Begin with an arginine. It sits in a helix of the target, carries a positive charge, and is the one residue that the starting binder holds from two separate loops: a glutamate in the first loop forms a salt bridge with it, and a tyrosine in the third both hydrogen-bonds to it and lies against it. Around it spreads a mixed surface, with more arginines, a few acidic residues, some greasy patches and a stretch of small residues.

The target is a SnoaL-like domain-containing protein from candidate bacterial phyla, and the binder is a nanobody, a single antibody domain that grips mostly through three loops. Structures and outcomes alike are computed here, and none has been measured.

Target sequence: MKRMVTRTFATSDDFTRALQSRPEKGGAMELQALADRQAIVDTVVRWASALDAKDWAAARSCFTDEVETDYGDLRGTGAERLSADAFVELRRRALERLTTHHASTNHLVTLDGDRATCASAMLIHRLDPARAADNTFDTLAHYTHTLVRTPQGWRISRVRQAVAWNRGNAAIHSGAAGAR
Starting binder sequence: QVQLQESGGGTVQPGGSLKLSCSAAPEKLFSFAYTGWFRQAPGQEREFVAGISGSRGSTYYADSVKGRFTISRDNAMNAVYLQMNSVKAEDTAVYYCAATYSPEYFKLPEFYAYWGQGTQVTVSS

The predicted pose of the binder on its target:
């Protein structure tokens, strides 16, 4: 028995009308919703993969022209807004010299028409190959990505991060080159 | 290879004012996620004083200086400033300008890659 479908219908007539129209329309809408959910997860994963590949054009393609960011849990601050080009450039400056893996996991999509959110967890491994020791910095963070449907597909318009923990040498994350 | 240079430190009486400057080269300060001021008193850890975002110039302050200090940025001069008003003895410290590309943790000194050499501010009667 599905608890999610136990919400009370207004009347028997309302319930009957929903069922009678649902099979034909519901099937097409369910297929579109499945396709949208897959595309949303693919966009979040593509972003993570592009960072590791240092494919900044692919990274940029994952976003709307403006991006809102909220890293407030450790910063204790509100959101910032910047162009996607500026956002990706900050990532390039921080990561281009590192070997990284952004393991995006536990995706949960909430779809609402032309908007969506994707909650996920990310294990981020960073290695600085220019350092002989103390050369890693790892993060577990929870993300909420807000996405919007555009003519070119789903795009991320907002990134919210809540860090659970960090391990290692924080100087690696700051984007410093050659600091040993 | 970004270089930051502070200036404007010195001795000031309690209740007085002082303006610190930080210049950068070759990178533009607005290209960083944050530029900030930190300070360190003898025997203390470096602590956040004020920060300004590269994106929209949003400003942030430690509670101990809020209402007394103002951070600002001049993009044409590629400089960031700290206007220190109503200074107190507790403001005596070496003040450092710092910059980071990482938007996370901008109040934590260990997450800043680029640092100036520091400028001494001494509040004395």
């Amino acid at each position: 028995m599905k608890r999610m479908v136990t919400r009370t219908f207004a009347t028997s007539d309302d319930f009957t009308r929903a069922l009678q129209s649902r099979p034909e329309k519901g099937g097409a809408m369910e297929l579109q919703a499945l396709a949208d959910r897959q595309a949303i997860v693919d966009t979040v994963v593509r972003w993570a993969s592009a960072l590791d590949a240092k494919d900044w054009a692919a990274a940029r393609s994952c976003f709307t022209d403006e991006v809102e960011t909220d890293y407030g849990d450790l910063r204790g601050t509100g959101a910032e807004r910047l162009s996607a080009d500026a956002f990706v450039e900050l990532r390039r400056r921080a990561l281009e010299r590192l070997t990284t893996h952004h393991a995006s996991t536990n995706h949960l999509v909430t779809l609402d028409g032309d908007r969506a959110t994707c909650a996920s967890a990310m294990l981020i491994h960073r290695l600085d190959p220019a350092r002989a020791a103390d050369n890693t910095f790892d993060t577990l963070a929870h993300y909420t990505h807000t996405l919007v449907r555009t003519p070119q597909g789903w795009r991320i318009s907002r990134v919210r991060q809540a860090v659970a923990w960090n391990r290692g040498n924080a100087a690696i994350h700051s984007g410093a080159a050659g600091a040993r | 290879q970004v270089q930051l240079q502070e200036s404007g430190g010195g001795t000031v009486q309690p209740g007085g004012s002082l303006k610190l400057s930080c210049s950068a080269a070759p990178e533009k300060l607005f290209s960083f996620a944050y530029t900030g001021w930190f300070r360190q008193a003898p025997g203390q850890e470096r602590e956040f004083v004020a920060g300004i975002s590269g994106s929209r110039g949003s400003t942030y302050y430690a509670d101990s200086v809020k209402g007394r200090f103002t951070i600002s940025r001049d993009n044409a001069m590629n400089a960031v400033y700290l206007q220190m008003n109503s200074v107190k003895a507790e403001d005596t410290a070496v003040y450092y300008c710092a910059a980071t590309y990482s938007p996370e943790y901008f109040k934590l000194p260990e997450f800043y890659a680029y640092w100036g050499q520091g400028t001494q501010v001494t509040v004395s009667s």

Residues are numbered in order along each chain, not by an antibody scheme. The arginine above is target Arg93, held by binder Glu27 and Tyr101. The binder's second loop reaches target Glu80 and Arg81, while the rest of its third loop runs across target Tyr71, Arg91, Phe137, Ala170, His173, Ser174 and Ala176. In each round, replacements are made in the best design so far, called the reference. Try to answer each question before reading on.

If we make the replacements Glu110Gln and Ala113Gly, both in the third loop, do we lose affinity? No, the prediction is a large gain, and this design becomes the reference. Glu110 lies against target Ala170; Gln110 keeps that contact and adds a backbone-to-backbone hydrogen bond with target Ala171. Ala113 touches target Ser174 and Ala176, whereas the backbone of Gly113 hydrogen-bonds to Ser174. The salt bridge between binder Glu104 and target Arg91 disappears, yet the balance is favorable. Perhaps a neutral residue and one without a side chain let the loop settle better here, but the pair can't be separated.

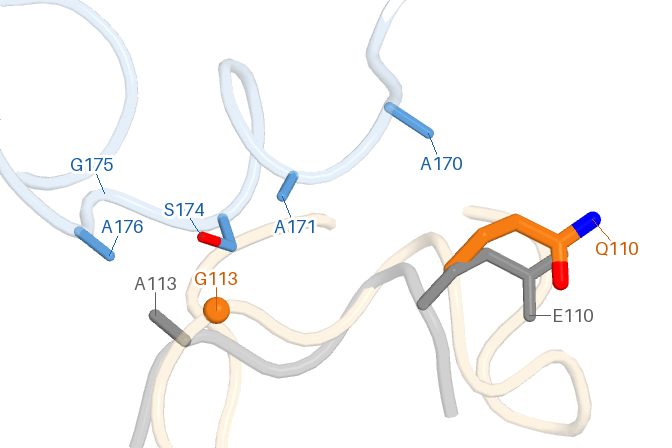
Glu110Gln and Ala113Gly beside target Ala170, Ala171, Ser174, Gly175 and Ala176, with old side chains gray, new ones orange and target residues blue. Here and below, any dashes link polar atoms that lie close in one sampled model; the text goes by what most predictions agree on, which may be fewer bonds.

Pick the right word for the Tyr114Arg variant's binding: stronger or weaker? Weaker, by a wide margin in the prediction, so the reference stays. Tyr114, at the end of the third loop, hydrogen-bonds to the backbone of target Gly175 and Ala176 and lies against both. Arg114 keeps only the hydrogen bond to Gly175. Nearby, binder Tyr101 loses its contacts with target Ala94 and Ser174. A likely reason is that a charged, flexible chain can't replace the flat aromatic ring over these small residues.

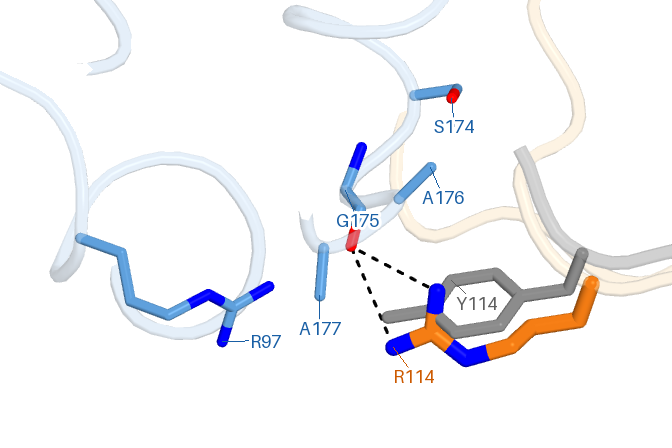
Tyr114Arg, with target Arg97, Ser174, Gly175, Ala176 and Ala177.

Could Ser55Pro cost the binder some of its grip on the target? No, the predicted grip stays about as it was, and the reference is unchanged. Ser55, in the second loop, hydrogen-bonds to target Glu80 and rests on target Leu82. Pro55 gives up the hydrogen bond and keeps the contact with Leu82. The loss may matter little because other second-loop residues, Arg56 among them, still hold Glu80.

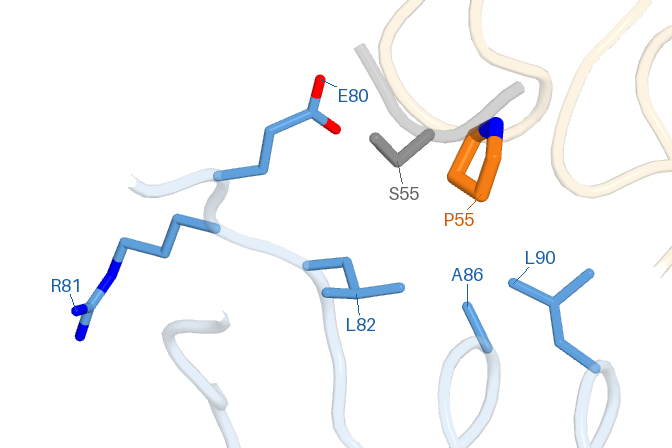
Ser55Pro, with target Glu80, Arg81, Leu82, Ala86 and Leu90.

Say whether Phe111Pro hurts or helps the binder's binding to the target. Neither, according to the prediction: the two designs come out about equal, and the reference stands. Phe111, in the third loop, touches target Phe137 and Ala170, and Pro111 reaches only Ala170. Binder Gln110 also loses its contact with Ala170, while Tyr101 picks up one with target Leu90. These small trades may cancel out, which would suggest that the large ring at 111 adds little.

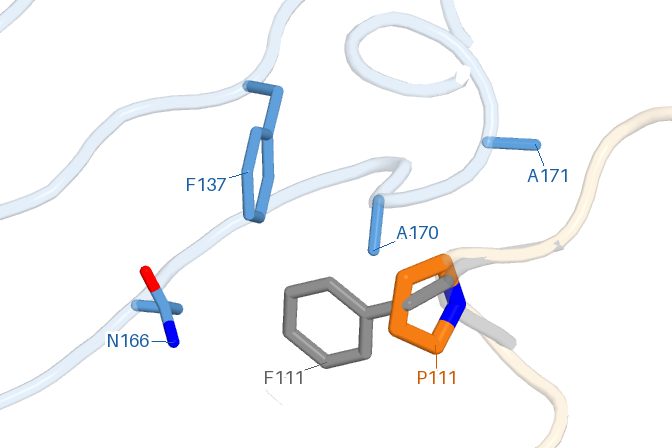
Phe111Pro, with target Phe137, Asn166, Ala170 and Ala171.

Evaluate the effect of Arg56Tyr and Tyr101Thr, made together, on the affinity of the binder for the target. Predicted affinity drops sharply, and the reference stays. In the reference, Arg56 of the second loop forms a salt bridge with target Glu80. Tyr101 of the third loop lies against target Arg93, Ala94 and Ser174, and its backbone pairs with that of Ser174. The variant has no reliably modelled placement, so its new contacts can't be read. One replacement removes a positive charge facing an acid and the other removes an aromatic ring; either could be to blame, or both.

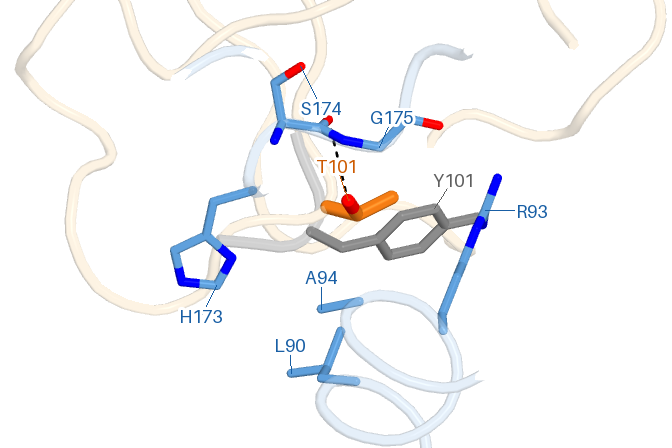
Tyr101Thr, with target Leu90, Arg93, Ala94, His173, Ser174 and Gly175.

If we make the replacement Thr100Ser, do we lose affinity? Yes, predicted affinity falls plainly, though not drastically, and the reference is kept. Thr100 opens the stretch of the third loop that meets the target, and it touches target Ser174. Ser100 touches it too. Elsewhere Tyr101 gains a hydrogen bond to target Arg93, and Gln110 loses its contact with Ala170. The contacts don't clearly account for the loss; the only chemical difference is one missing methyl group.

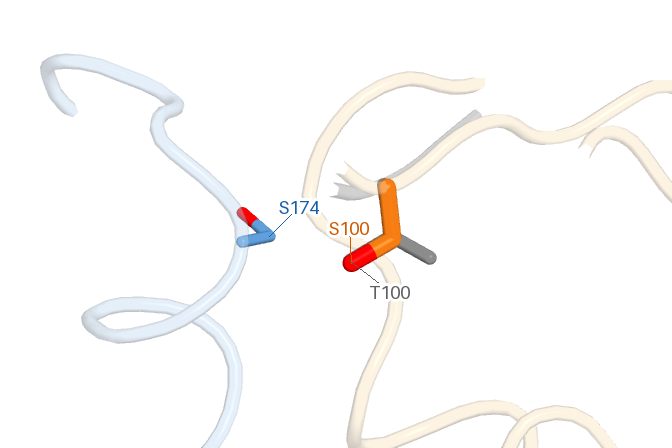
Thr100Ser, with target Ser174.

Pick the right word for the binding of the variant carrying Tyr101His and Ser102Glu: stronger or weaker? Weaker, and the predicted drop is large, so the reference remains. Tyr101 holds the contacts with Arg93, Ala94 and Ser174 described above, and its neighbor Ser102 hydrogen-bonds to target His173 and lies against it. With both replaced, the model again gives no dependable placement. Glutamate is larger than serine and charged, which may not suit this spot, but the histidine next to it could equally be responsible.

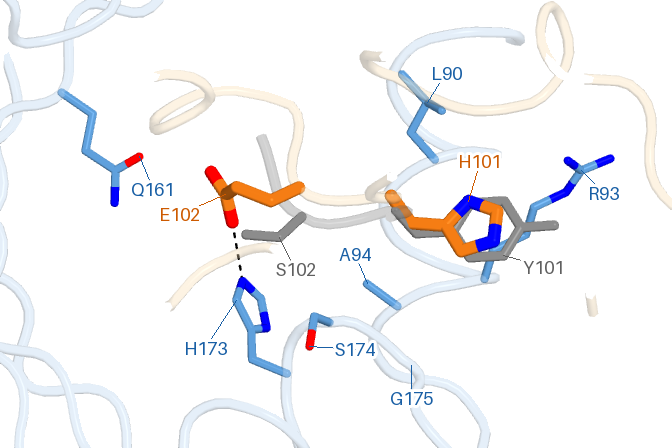
Tyr101His and Ser102Glu, with target Leu90, Arg93, Ala94, Gln161, His173, Ser174 and Gly175.

Could Ser58Arg and Pro103Leu cost the binder some of its grip on the target? No, the grip is predicted to tighten plainly, and this design becomes the reference. Ser58, in the second loop, has only a marginal contact with target Glu80. Arg58 lies against that acid and hydrogen-bonds to the backbone of target Thr77 and Ala79. In the third loop, Pro103 touches target Tyr71 and Arg91, and Leu103 adds target Phe87. Ser102 loses its contacts with His173, while Tyr101 gains hydrogen bonds to Arg91 and Arg93. A positive charge beside an acid and a greasy side chain beside a phenylalanine both make sense, but the gain belongs to the pair.

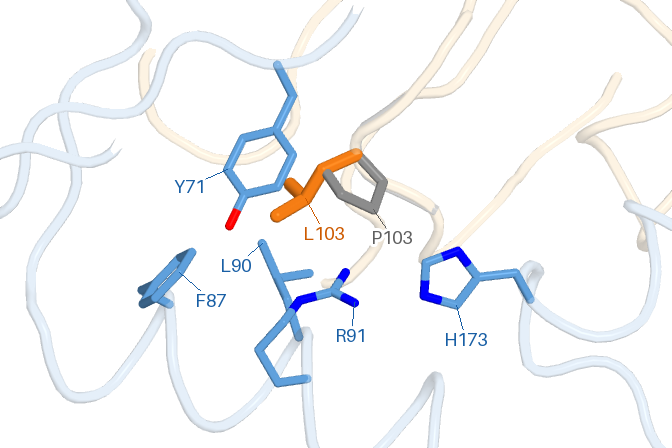
Pro103Leu, with target Tyr71, Phe87, Leu90, Arg91 and His173.

Say whether Ser102Asn hurts or helps the binder's binding to the target. It hurts, and severely, in the prediction; the reference is kept. In this reference, Ser102 only grazes target Arg91, His173 and Ser174. Asn102 hydrogen-bonds to His173, and binder Arg56 gains a salt bridge with target Glu66, yet Glu104 loses its hold on target Gln161. New contacts clearly don't guarantee a better design. Asparagine's larger side chain may disturb the loop around it.

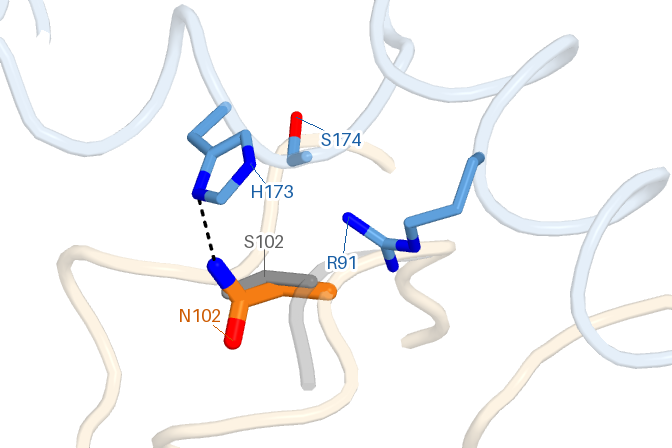
Ser102Asn, with target Arg91, His173 and Ser174.

Evaluate the effect of Gly113Ala on the affinity of the binder for the target. Predicted affinity decreases greatly, and the reference stays. This round restores the starting residue at 113 and changes nothing else. Ala113 regains its contacts with target Ser174 and Ala176, but the backbone hydrogen bond to Ser174 is gone, as are the Gln110 backbone pairing with Ala171 and Tyr101's contacts with Ala94 and Ser174. Even a methyl group seems to be too much here, so glycine matters in its own right, at least in this reference.

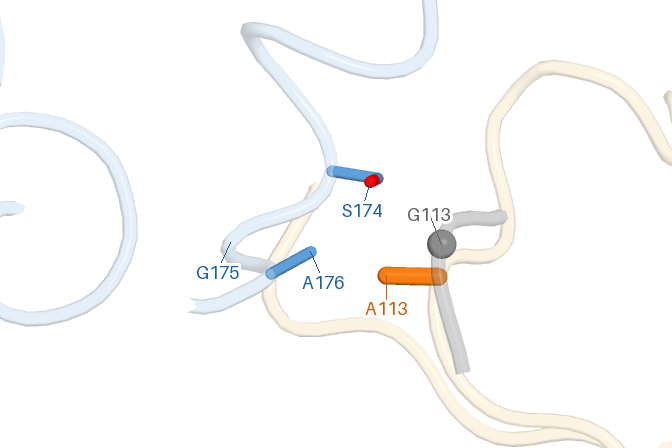
Gly113Ala, with target Ser174, Gly175 and Ala176.

If we make the replacement Tyr112Arg, do we lose affinity? Yes, the predicted loss is large, and the reference remains. Tyr112, in the third loop, makes only faint contact with target Ala171 and Ser174, and Arg112 has a faint contact with Ser174 alone. The larger changes are at Tyr101, which loses its backbone hydrogen bond to Arg91 and its contacts with Ala94 and Ser174. Swapping an aromatic ring for a charge may upset the loop as a whole, since the direct contacts at 112 are too slight to explain the fall.

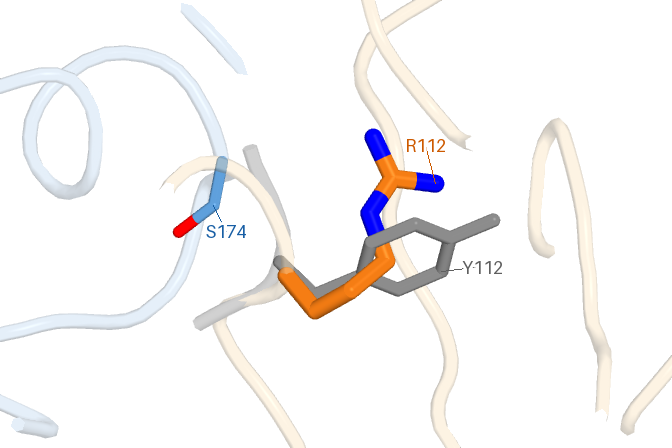
Tyr112Arg, with target Ser174.

Pick the right word for the binding of the variant with Tyr101Met and Glu104Lys: stronger or weaker? Weaker, by a large predicted margin, so the reference stays. Tyr101 now touches target Leu90, Arg93, Ala94 and Ser174 and hydrogen-bonds to Arg91, Arg93 and Ser174. Glu104 hydrogen-bonds to target Gln161 and rests against it. The variant's placement is too uncertain to compare contacts. Lysine brings a positive charge to a region already rich in target arginines, a plausible problem, but losing the tyrosine may matter as much.

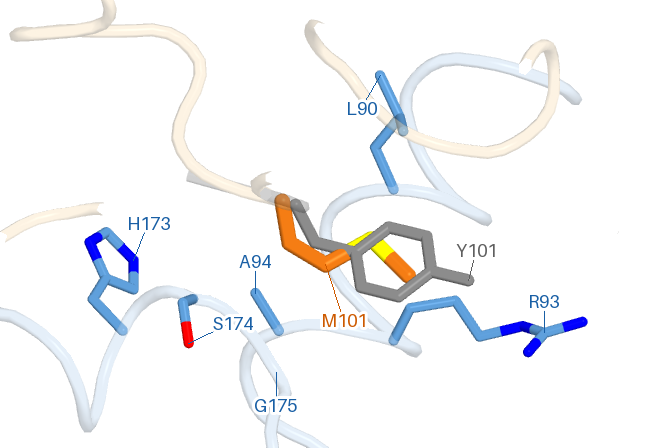
Tyr101Met, laid onto the earlier design's pose, with target Leu90, Arg93, Ala94, His173, Ser174 and Gly175.

Could Arg58Leu and Tyr114Asp cost the binder some of its grip on the target? Yes, the grip is predicted to loosen plainly, and the reference is kept. Leu58 still touches target Glu80 but loses Arg58's hydrogen bonds to the backbone of Thr77 and Ala79. Asp114 touches only target Ala176, without Tyr114's hydrogen bonds or its contact with Gly175. Both replacements give up polar contacts, a likely reason for the loss, though their shares are unknown.

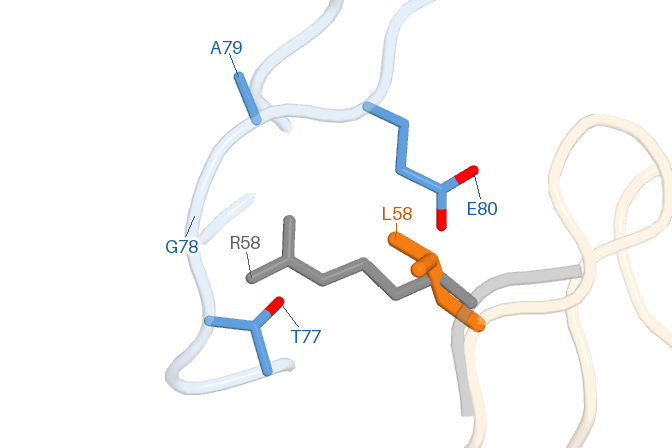
Arg58Leu, with target Thr77, Gly78, Ala79 and Glu80.

Say whether Phe32Val and Gln110Met, made together, hurt or help the binder's binding to the target. They hurt, plainly but not drastically, in the prediction, and the reference stays. Phe32, in the first loop, only grazes target Leu90, while Val32 touches Arg93. Met110 keeps the backbone pairing with Ala171 and adds contact with Ala170. Meanwhile Glu27 loses its salt bridge with Arg93, and Ala33 its contact with Leu90. The smaller side chain at 32 may unsettle the first loop, but the round doesn't isolate it.

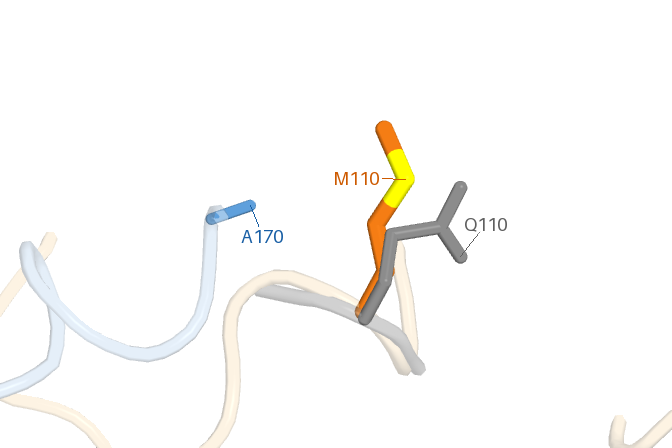
Gln110Met, with target Ala170.

Evaluate the effect of Glu104Val and Gln110Phe, made together, on the affinity of the binder for the target. Predicted affinity decreases greatly, and the reference is unchanged. Glu104 holds target Gln161, and Gln110 pairs backbone to backbone with Ala171. No trustworthy placement emerges for the variant. Two polar side chains become greasy at once; valine can't hydrogen-bond to Gln161 through its side chain, which may contribute, but the blame can't be divided.

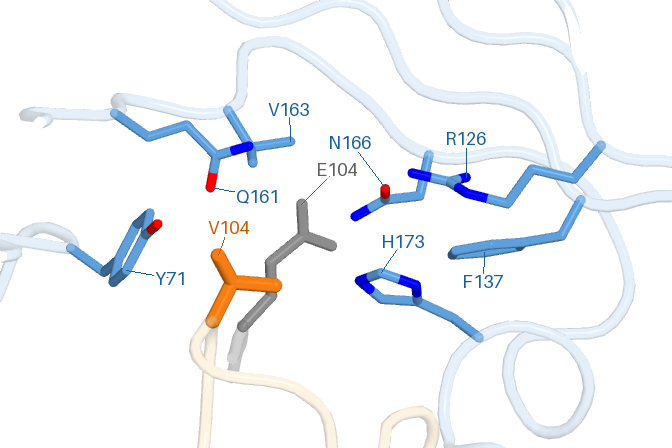
Glu104Val, with target Tyr71, Arg126, Phe137, Gln161, Val163, Asn166 and His173.

If we make the replacement Leu108Arg, do we lose affinity? No, we are predicted to gain it, plainly, and this design becomes the reference. Leu108, in the third loop, has no lasting contact with the target, and Arg108 just reaches target Asp73. Elsewhere Arg56 gains a salt bridge with Glu66, and Ser102 touches His173 again. Attraction between arginine and the acidic Asp73 may help, though so light a contact leaves much of the gain unexplained.

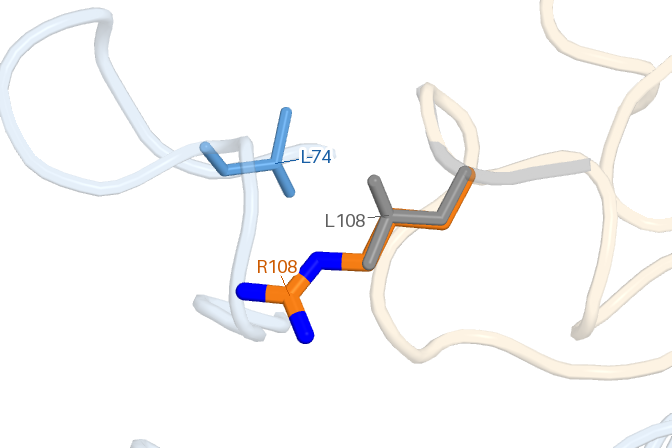
Leu108Arg, with target Leu74.

That is the last round, and its design is the best overall. It carries five replacements from the start, Ser58Arg, Pro103Leu, Leu108Arg, Glu110Gln and Ala113Gly, and is predicted to bind far better than the starting design.

Final binder sequence: QVQLQESGGGTVQPGGSLKLSCSAAPEKLFSFAYTGWFRQAPGQEREFVAGISGSRGRTYYADSVKGRFTISRDNAMNAVYLQMNSVKAEDTAVYYCAATYSLEYFKRPQFYGYWGQGTQVTVSS

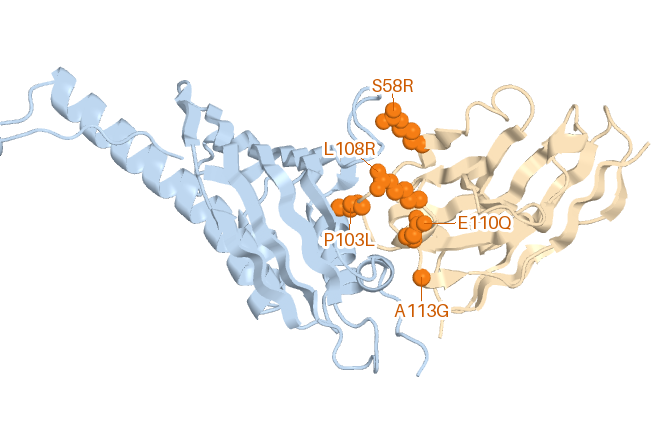
The whole final complex, with the target pale blue, the binder pale orange and the side chains that differ from the start shown as orange spheres.

What does this target want from a binder? The predictions favor a third loop that lies close along target Ala170 to Ala176, with glycine at 113 and tyrosine at 114. Alanine at 113 is costly on its own, and so is arginine at 114; aspartate at 114 appears only in a losing pair. Tyrosine is also favored at 112, where arginine does badly alone, and at 101, beside Arg93, although every replacement at 101 came with a second one. Position 102 seems to want a small serine, and threonine at 100 is better kept.

Toward the target's acidic residues, positive charge is favored: arginine at 108 near Asp73 on its own evidence, and arginine at 58 near Glu80 with less certainty, since it arrived together with leucine at 103. That leucine suits the patch formed by Tyr71 and Phe87. Glutamate at 104 and glutamine at 110 look worth keeping, but their replacements were tested only in pairs. Positions 55 and 111 tolerate proline and offer room for other aims.

What to avoid, then, is bulk at 113, a larger side chain at 102 and arginine at 112 or 114. It is also unwise to judge a replacement by its new contacts alone, since Ser102Asn gains a hydrogen bond and is still predicted to bind far worse.